Nanobody variants against a bacterial TIGR00725 family protein

The target is a bacterial TIGR00725 family protein: MIIGVIGNSKCSEDIYNISYIVGKEIALSGNILINGGRSGAMEASAKGAYETGGLVIGILPWDKSEANLYIKIPIVAGFGECRNLTIVKSSDVIIAIGGGFGTLSEIAFALKFNIPIVEIDTWYLKSNSKPYPHIHKTEDPKEAVKLAIKLGKKDKGI

The starting nanobody, numbered sequentially along its chain: EVQLVESGGGLVQPGRSLTLSCAASGFDIEYQAMGWYRQAPGKQRELVAAINKRSINYADSVKGRFTISRDNAKNSIYLQMNSLRPEDTALYYCALGRFRGLIRGADDVAYWGQGTQVTVSS

The predicted pose of the binder on its target:
């Protein structure tokens, strides 16, 4: 399946390490990683997948030159930050790691289009003071990938 | 594992020429950005030349004297250094960029070689 990994272009060392392990586990499971192709958490998850022999697709906002070293297949959207929607809709499941407002927008798109999402150390969403019940959270990157694969295999109507 | 191995450094007289080589392994360089840096004793490491699929750039101090090239079949880059000067004396490093765009500064480098010494003296 195609697993989208979303996170910021600038990240802490801890988020970098979590993202690397997520990428590694996606590749070990024989699945394809898709992300925004740039720096930070995107670079880290791409590196983990690439170094483990995985296929990495990057959706670049403007030009191939933006692709980090670990992107095997760079695809140019040509419409800037709106490429975040392309990443989300191309994914069978999303893993969101850390976060800024770009990550929040991708979480919102995933929820809107009923794409399963697993979150690590990112936004906590509430509706009318209640937690939004469709978001799966964990602190462990290996458990996040296991859960993402399980969620991504579900048929429609589940 | 990515490895960059420089060779071809040495002691030469001013005005002479030298060719540096950098063999890359563990990564296909064809679509990647690469470059040469140098570091003189007591100085900051500086970009000498950069190459990617589309473009080449040189430091002003070496324009017209140095030529960077790439051989994809050998997975290698080269630096042809002509009209060498004492101020070209430095440890020369091969660099593989973090992105496909031309290397602009050290923050754009993902992997460094070990370096090869070039000494230009009478």
């Amino acid at each position: 399946m195609i697993i989208g990994v979303i996170g910021n272009s600038k990240c802490s060392e801890d988020i970098y390490n979590i993202s690397y392990i997520v990428g590694k586990e996606i590749a070990l499971s024989g699945n394809i990683l898709i992300n925004g192709g740039r720096s930070g958490a995107m670079e880290a998850s791409a590196k983990g997948a690439y170094e483990t022999g995985g296929l990495v697709i990057g959706i670049l906002p403007w030009d191939k030159s933006e692709a980090n070293l670990y992107i095997k297949i760079p695809i140019v959207a040509g419409f800037g930050e709106c490429r975040n929607l392309t990443i989300v809709k191309s994914s069978d499941v999303i893993i969101a790691i850390g976060g800024g407002f770009g990550t929040l927008s991708e979480i919102a798109f995933a929820l809107k289009f009923n794409i399963p999402i697993v979150e690590i150390d990112t936004w906590y969403l509430k509706s009318n003071s209640k937690p939004y019940p469709h978001i799966h959270k964990t602190e462990d990157p290996k458990e996040a990938v296991k859960l993402a694969i399980k969620l991504g295999k579900k048929d429609k109507g589940i | 594992e990515v490895q960059l191995v420089e060779s071809g450094g040495g002691l030469v007289q001013p005005g002479r020429s030298l060719t540096l080589s950098c063999a890359a392994s563990g990564f296909d360089i064809e679509y990647q950005a690469m470059g040469w840096y140098r570091q003189a004793p007591g100085k900051q490491r500086e970009l000498v030349a950069a190459i990617n699929k589309r473009s080449i750039n040189y430091a002003d101090s070496v324009k017209g004297r140095f030529t960077i090239s790439r051989d994809n079949a050998k997975n290698s880059i080269y630096l042809q250094m002509n009209s060498l000067r004492p101020e070209d004396t430095a440890l020369y490093y091969c660099a593989l960029g973090r992105f496909r765009g031309l290397i602009r500064g050290a923050d754009d480098v993902a992997y460094w070689g070990q370096g090869t010494q070039v000494t230009v003296s009478s």

Every structure and outcome here is a computed view of the interface, and none comes from a bench measurement.

1. With Arg100 to Leu in CDR3, the binder is predicted to bind the target less readily. Arg100 lies against target Ala67 and Pro74 and hydrogen-bonds to the backbones of target Ala67 and Ile71. The mutant cannot be placed reliably, perhaps because leucine has neither arginine's reach nor its side-chain hydrogen-bond donors. The starting sequence remains the working design.

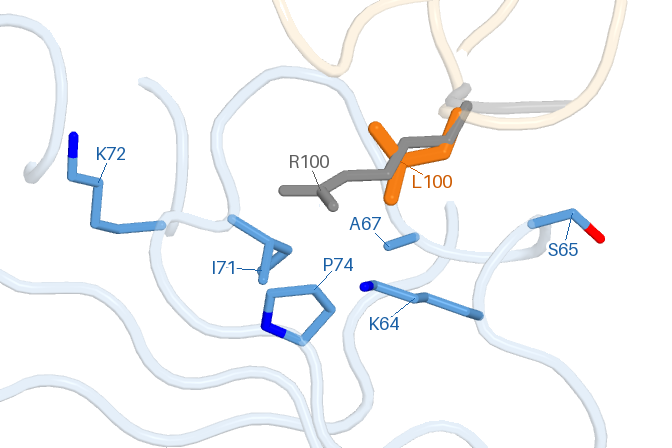
Arg100 to Leu, with the old side chain in gray, the new one in orange, and target residues including Ala67, Ile71 and Pro74 in blue. The close-ups each come from a single predicted structure, whose polar contacts are dashed; the discussion ignores those that don't recur across predictions.

2. The likely effect of Gly97 to Glu in CDR3 is much weaker predicted binding. Gly97 only grazes target Leu69, and with glutamate no dependable complex emerges. A charged side chain may fit poorly beside that leucine, or the loop may need glycine's flexibility. Gly97 stays.

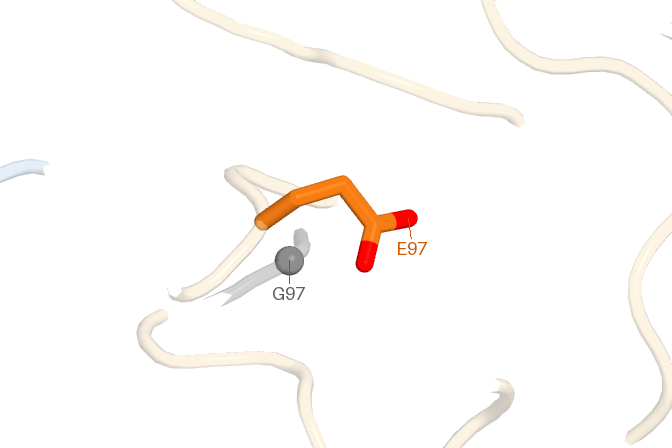
Gly97 to Glu, with no target residue close enough to be drawn.

3. Computed against the working design, Gly101 to Arg in CDR3 is positive for binding. The main-chain hydrogen bond with target Ser65 persists, and the arginine now also rests against that serine. The added contact may help, as may a positive charge near the target loop carrying Asp63 and Glu66. This mutant becomes the working design.

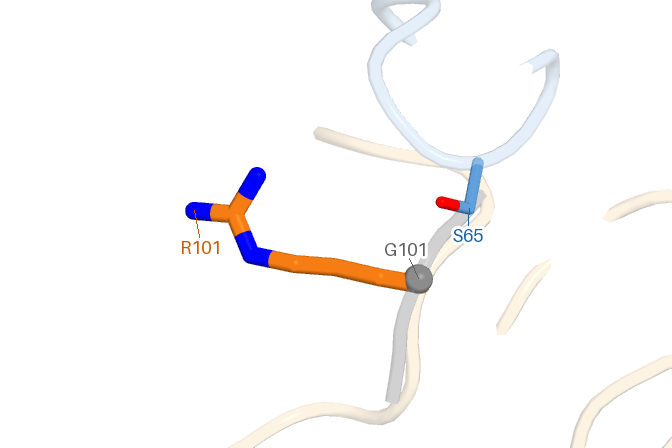
Gly101 to Arg beside target Ser65.

4. The verdict on Phe99 to Arg, Arg101 to Met and Tyr111 to Glu, all in CDR3, is greatly reduced predicted binding. In the working design, Phe99 sits against target Ser39, Ala67 and Asn68, and Arg101 meets target Ser65. Tyr111 touches target Leu69 and hydrogen-bonds to target Glu51 and Tyr70. The mutant has no reliable placement and is dropped. Trading two aromatic rings for charges is a plausible cause, but the three effects cannot be separated.

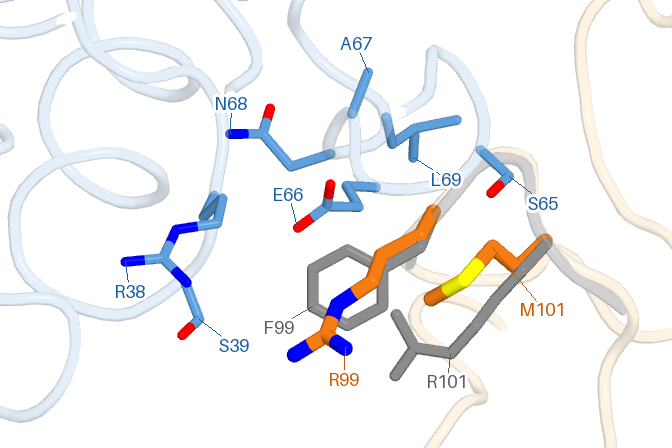
Phe99 to Arg and Arg101 to Met, laid onto the working design's pose near target Ser39, Ser65, Ala67 and Asn68.

5. With Tyr111 to Lys alone, the binder is expected to bind the target far less readily. Tyrosine offers a ring to target Leu69 and a hydroxyl suited to target Glu51 and Tyr70. Lysine could in principle pair with the glutamate, yet no convincing complex forms, which suggests that charge cannot replace the ring. Tyr111 stays.

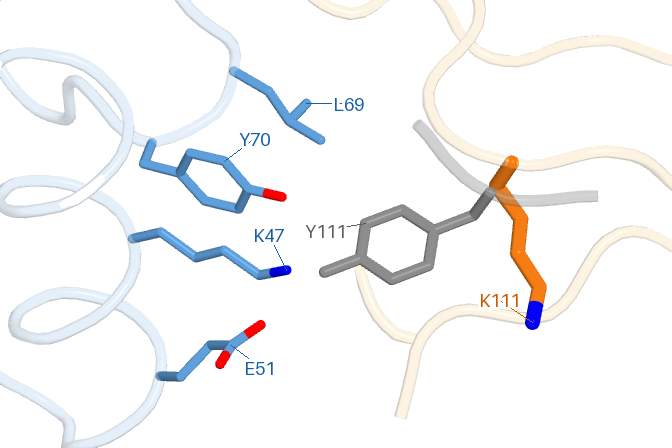
Tyr111 to Lys among target Lys47, Glu51, Leu69 and Tyr70.

6. The likely effect of Gln32 to Trp in CDR1, with Gly97 to Leu and Arg98 to Leu in CDR3, is that modelled binding gets much weaker. All three original residues meet target Leu69, Arg98 through a backbone hydrogen bond. Arg98 also forms a salt bridge with target Glu43, which leucine cannot make. Lost charge pairing, added bulk or both could explain why the mutant finds no settled position. None of these mutations is kept.

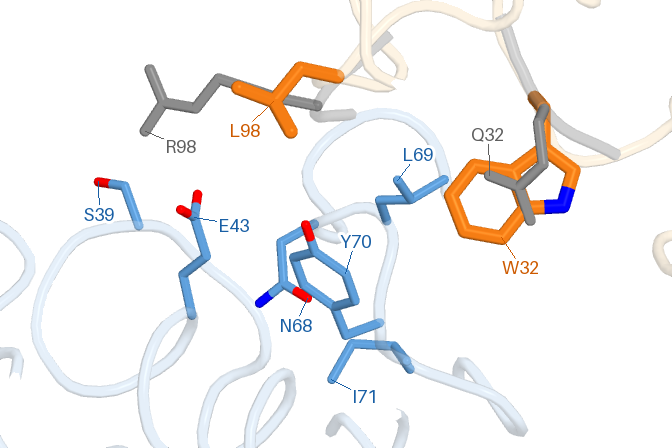
Arg98 to Leu and Gln32 to Trp, with target residues including Glu43, Asn68 and Leu69.

7. Computed against the working design, Phe27 to Val, Gly97 to Trp and Tyr111 to Arg are together strongly negative for binding. Phe27, in CDR1, leans on target Tyr50 and Leu69. The mutant removes two rings that contact Leu69 and puts a large one where glycine had only a hydrogen. This probably disrupts the fit around the leucine, though the complex is too uncertain to show how. The working design stands.

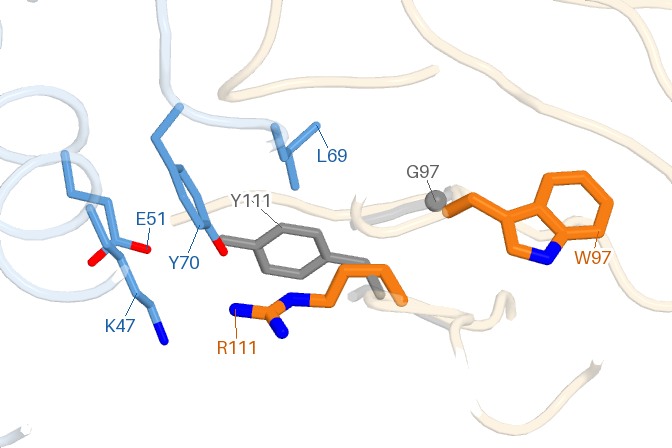
Tyr111 to Arg and Gly97 to Trp, with target Lys47, Glu51, Leu69 and Tyr70.

8. The verdict on Asp28 to Pro, Gln32 to Leu and Phe99 to Tyr is reduced binding in the prediction. Binder position 28 has no stable target contact either way, Leu32 lacks glutamine's contact with target Leu69, and Tyr99 keeps phenylalanine's neighbours. Elsewhere, binder Leu96 leaves target Leu69, while Phe27 gains target Tyr70. Arg100 trades its packing against target Ala67 for a backbone hydrogen bond with target Ser65. No single mutation can be blamed for this rearrangement, and the set is dropped.

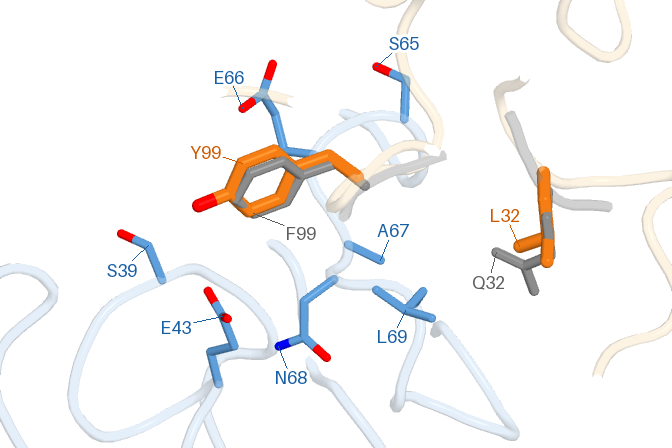
Phe99 to Tyr and Gln32 to Leu, with target residues including Ser39, Ala67, Asn68 and Leu69.

9. With Lys53 to Val and Asn57 to Lys in CDR2, plus Asp107 to Glu in CDR3, the binder is predicted to bind the target more readily. None of these positions touches the target consistently before or after, so the contacts do not explain the gain. All three mutations enter the working design.

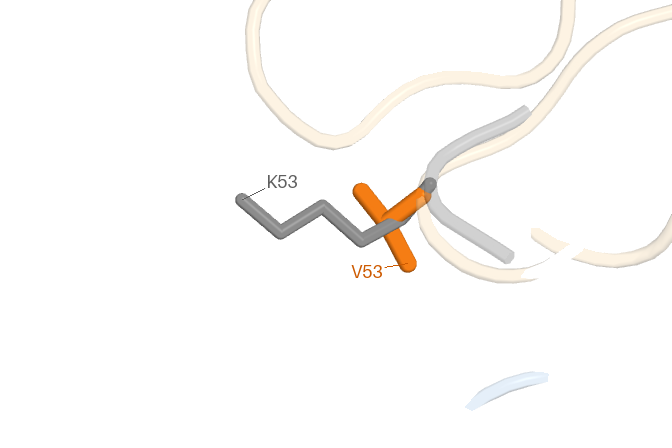
Lys53 to Val, with no target residue near enough to appear.

10. The likely effect of Arg101 to Ser is weaker predicted binding. Serine keeps both the backbone hydrogen bond and the close contact with target Ser65. Arginine's advantage may therefore come from its length or charge, beyond simply touching that residue. Arg101 stays.

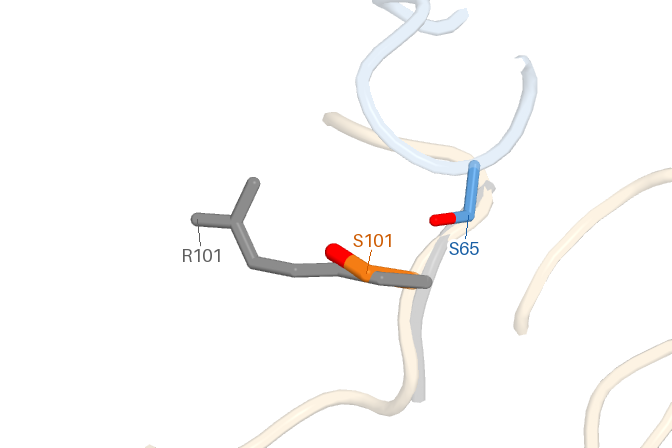
Arg101 to Ser next to target Ser65.

11. Computed against the working design, Gln32 to Leu alone is positive for binding. Like glutamine, Leu32 contacts target Leu69, and a nonpolar side chain plausibly suits that partner better than an amide does. The backbone of binder Gly26 also gains a hydrogen bond to target Tyr50. The loss in mutant 8 thus probably reflects its other mutations or its different background. Leu32 joins the working design.

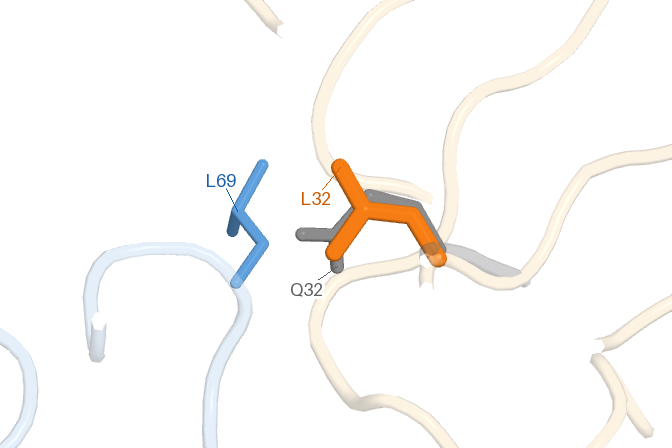
Gln32 to Leu beside target Leu69.

12. The verdict on Phe99 to Tyr alone is reduced modelled binding. The ring still lies against target Ser39, Ala67 and Asn68, and tyrosine adds a hydrogen bond to target Glu43. That bond may not repay the cost of stripping water from the hydroxyl, or it may compete with binder Arg98 for the same glutamate. Phe99 stays.

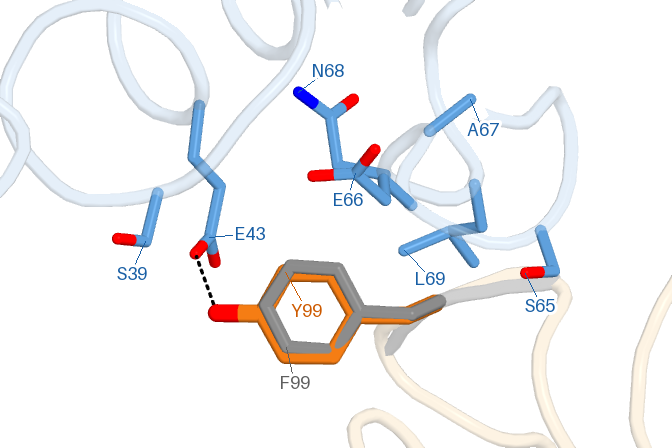
Phe99 to Tyr among target residues including Ser39, Glu43, Ala67 and Asn68.

13. With Arg101 to Leu, the binder is expected to bind the target much less readily. Leucine retains the backbone hydrogen bond and packing with target Ser65, so the contacts do not account for the drop. One possibility is that a nonpolar side chain is poorly suited to this polar stretch of the target. The mutation is not kept.

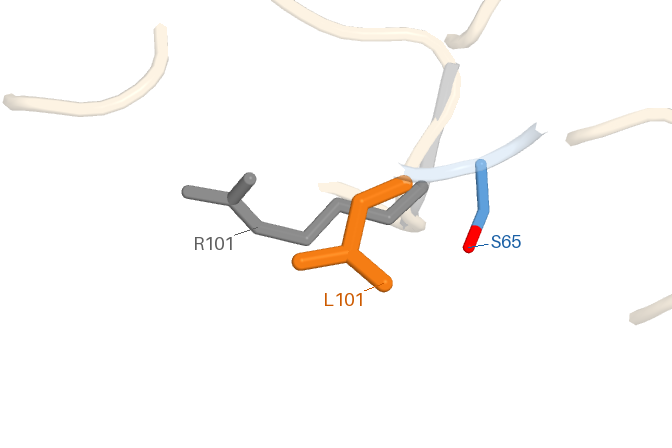
Arg101 to Leu alongside target Ser65.

14. The likely effect of Phe99 to Ile is that predicted binding gets far weaker. The mutant yields no trustworthy arrangement on the target. Isoleucine is hydrophobic too, but it is shorter and branches near the backbone, so it probably cannot copy the fit of a flat ring against target Ser39, Ala67 and Asn68. The working design keeps Phe99.

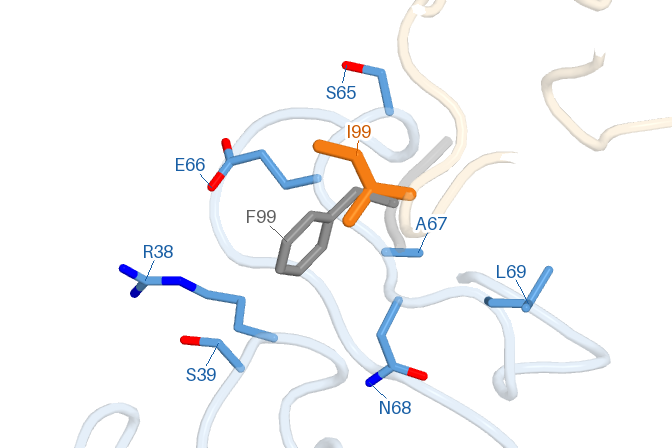
Phe99 to Ile, with target residues including Arg38, Ser39, Ala67 and Asn68.

15. Computed against the working design, Arg101 to Glu is strongly negative for binding. Whereas arginine holds target Ser65, the glutamate mutant cannot be positioned with confidence. Repulsion from target Asp63 and Glu66 is a reasonable inference, and a preference for positive charge would also fit arginine's lead over glycine, serine and leucine. Arg101 is retained.

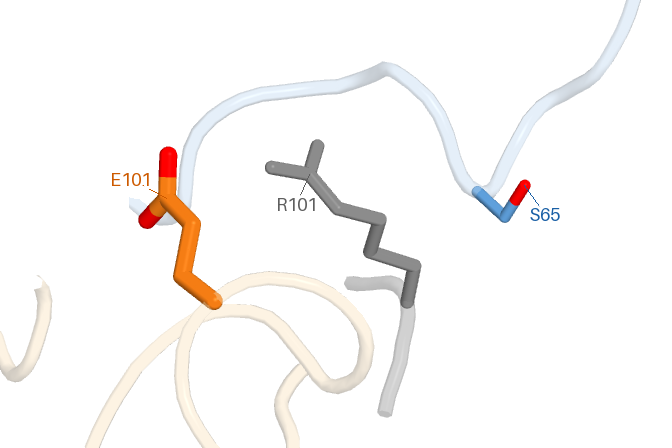
Arg101 to Glu, laid onto the working design's pose beside target Ser65.

16. The verdict on Tyr31 to Glu, Phe99 to Tyr and Gly105 to Pro is sharply reduced predicted binding. Binder positions 31 and 105 make no lasting target contact in either form. Tyr99 keeps target Ser39 and Asn68 but loses Ala67, and the bond from binder Gly26 to target Tyr50 disappears. The drop exceeds that for Tyr99 alone, so the other mutations probably add an indirect cost, perhaps through loop shape. The mutant is set aside.

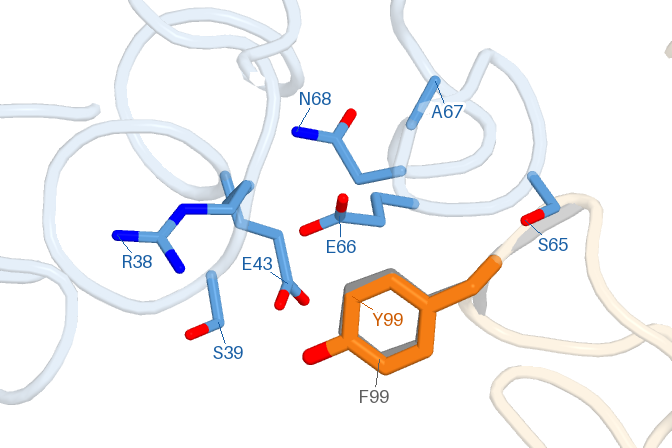
Phe99 to Tyr in the triple mutant, with target residues including Ser39, Glu43, Ala67 and Asn68.

17. With Ala110 to Ile in CDR3, the binder is predicted to bind the target far less readily. Alanine touches target Leu69, and isoleucine reaches target Tyr70 as well. However, binder Gly26 loses its bond to target Tyr50, and Arg100 gives up packing against target Ala67 while gaining a backbone bond with target Ser65. The extra bulk appears to shift the binder at the expense of other contacts. Ala110 stays.

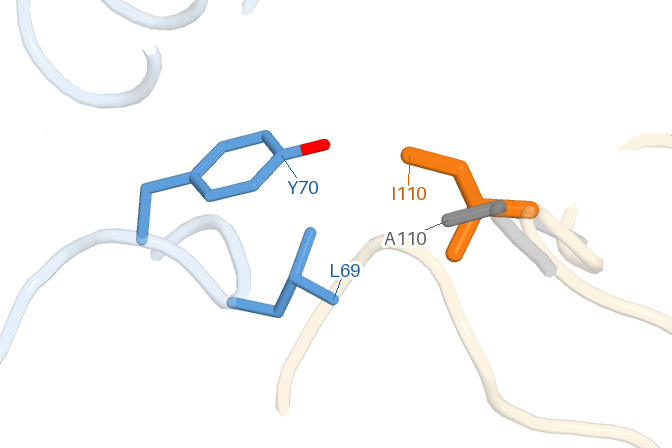
Ala110 to Ile beside target Leu69 and Tyr70.

18. The likely effect of Gly97 to Trp, Arg100 to Tyr and Ala110 to Thr is much weaker computed binding. Two small residues beside target Leu69 grow, and the arginine that engages target Ser65, Ala67, Ile71 and Pro74 is replaced. No credible complex results. Other single mutations at each position are also unfavorable, so any of the three could contribute, and none is kept.

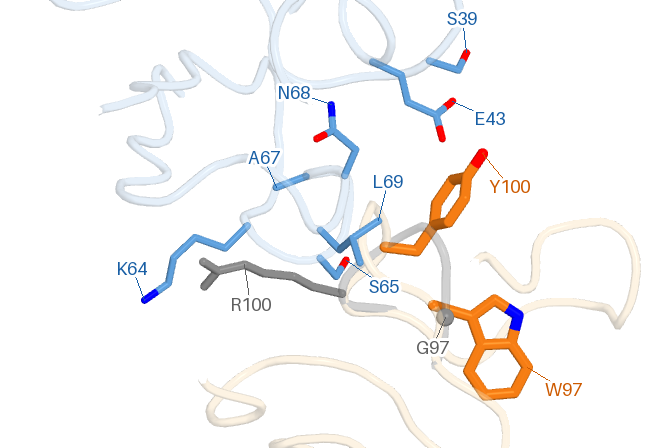
Arg100 to Tyr and Gly97 to Trp, laid onto the working design's pose near target Ser65, Ala67, Asn68 and Leu69.

The best design overall is mutant 11, which carries Gln32 to Leu, Lys53 to Val, Asn57 to Lys, Gly101 to Arg and Asp107 to Glu. Its predicted binding is far better than the start's, and its interface is modelled with moderate confidence.

Its sequence: EVQLVESGGGLVQPGRSLTLSCAASGFDIEYLAMGWYRQAPGKQRELVAAINVRSIKYADSVKGRFTISRDNAKNSIYLQMNSLRPEDTALYYCALGRFRRLIRGAEDVAYWGQGTQVTVSS

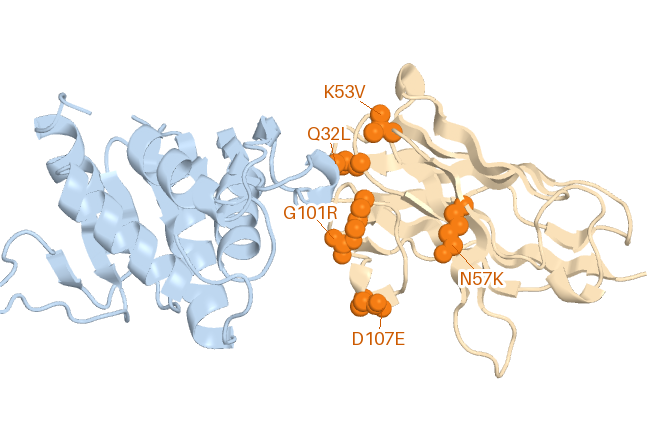
The whole final complex, with the target in pale blue, the binder in pale orange and the side chains that differ from the start as orange spheres.

The predictions favor a binder whose CDR3 residues 98 to 101 follow the target loop from Ser65 to Leu69, pairing backbone with backbone. Within that stretch they favor Arg98 for its salt bridge to target Glu43, although it is never varied alone, and phenylalanine over tyrosine or isoleucine at 99. Arginine is preferred at 100, where it reaches target Ile71 and Pro74, and at 101, where leucine and glutamate are especially costly.

Around target Leu69, the favored binder places nonpolar and aromatic side chains: Phe27, Leu32, Leu96, Ala110 and Tyr111. Hydrogen bonds from Gly26 to target Tyr50 and from Tyr111 to target Tyr70 border this cluster. The predictions argue against enlarging Gly97 or Ala110, replacing the interface rings with charged residues, or assuming that an extra contact is a gain regardless of its effect on the neighbours.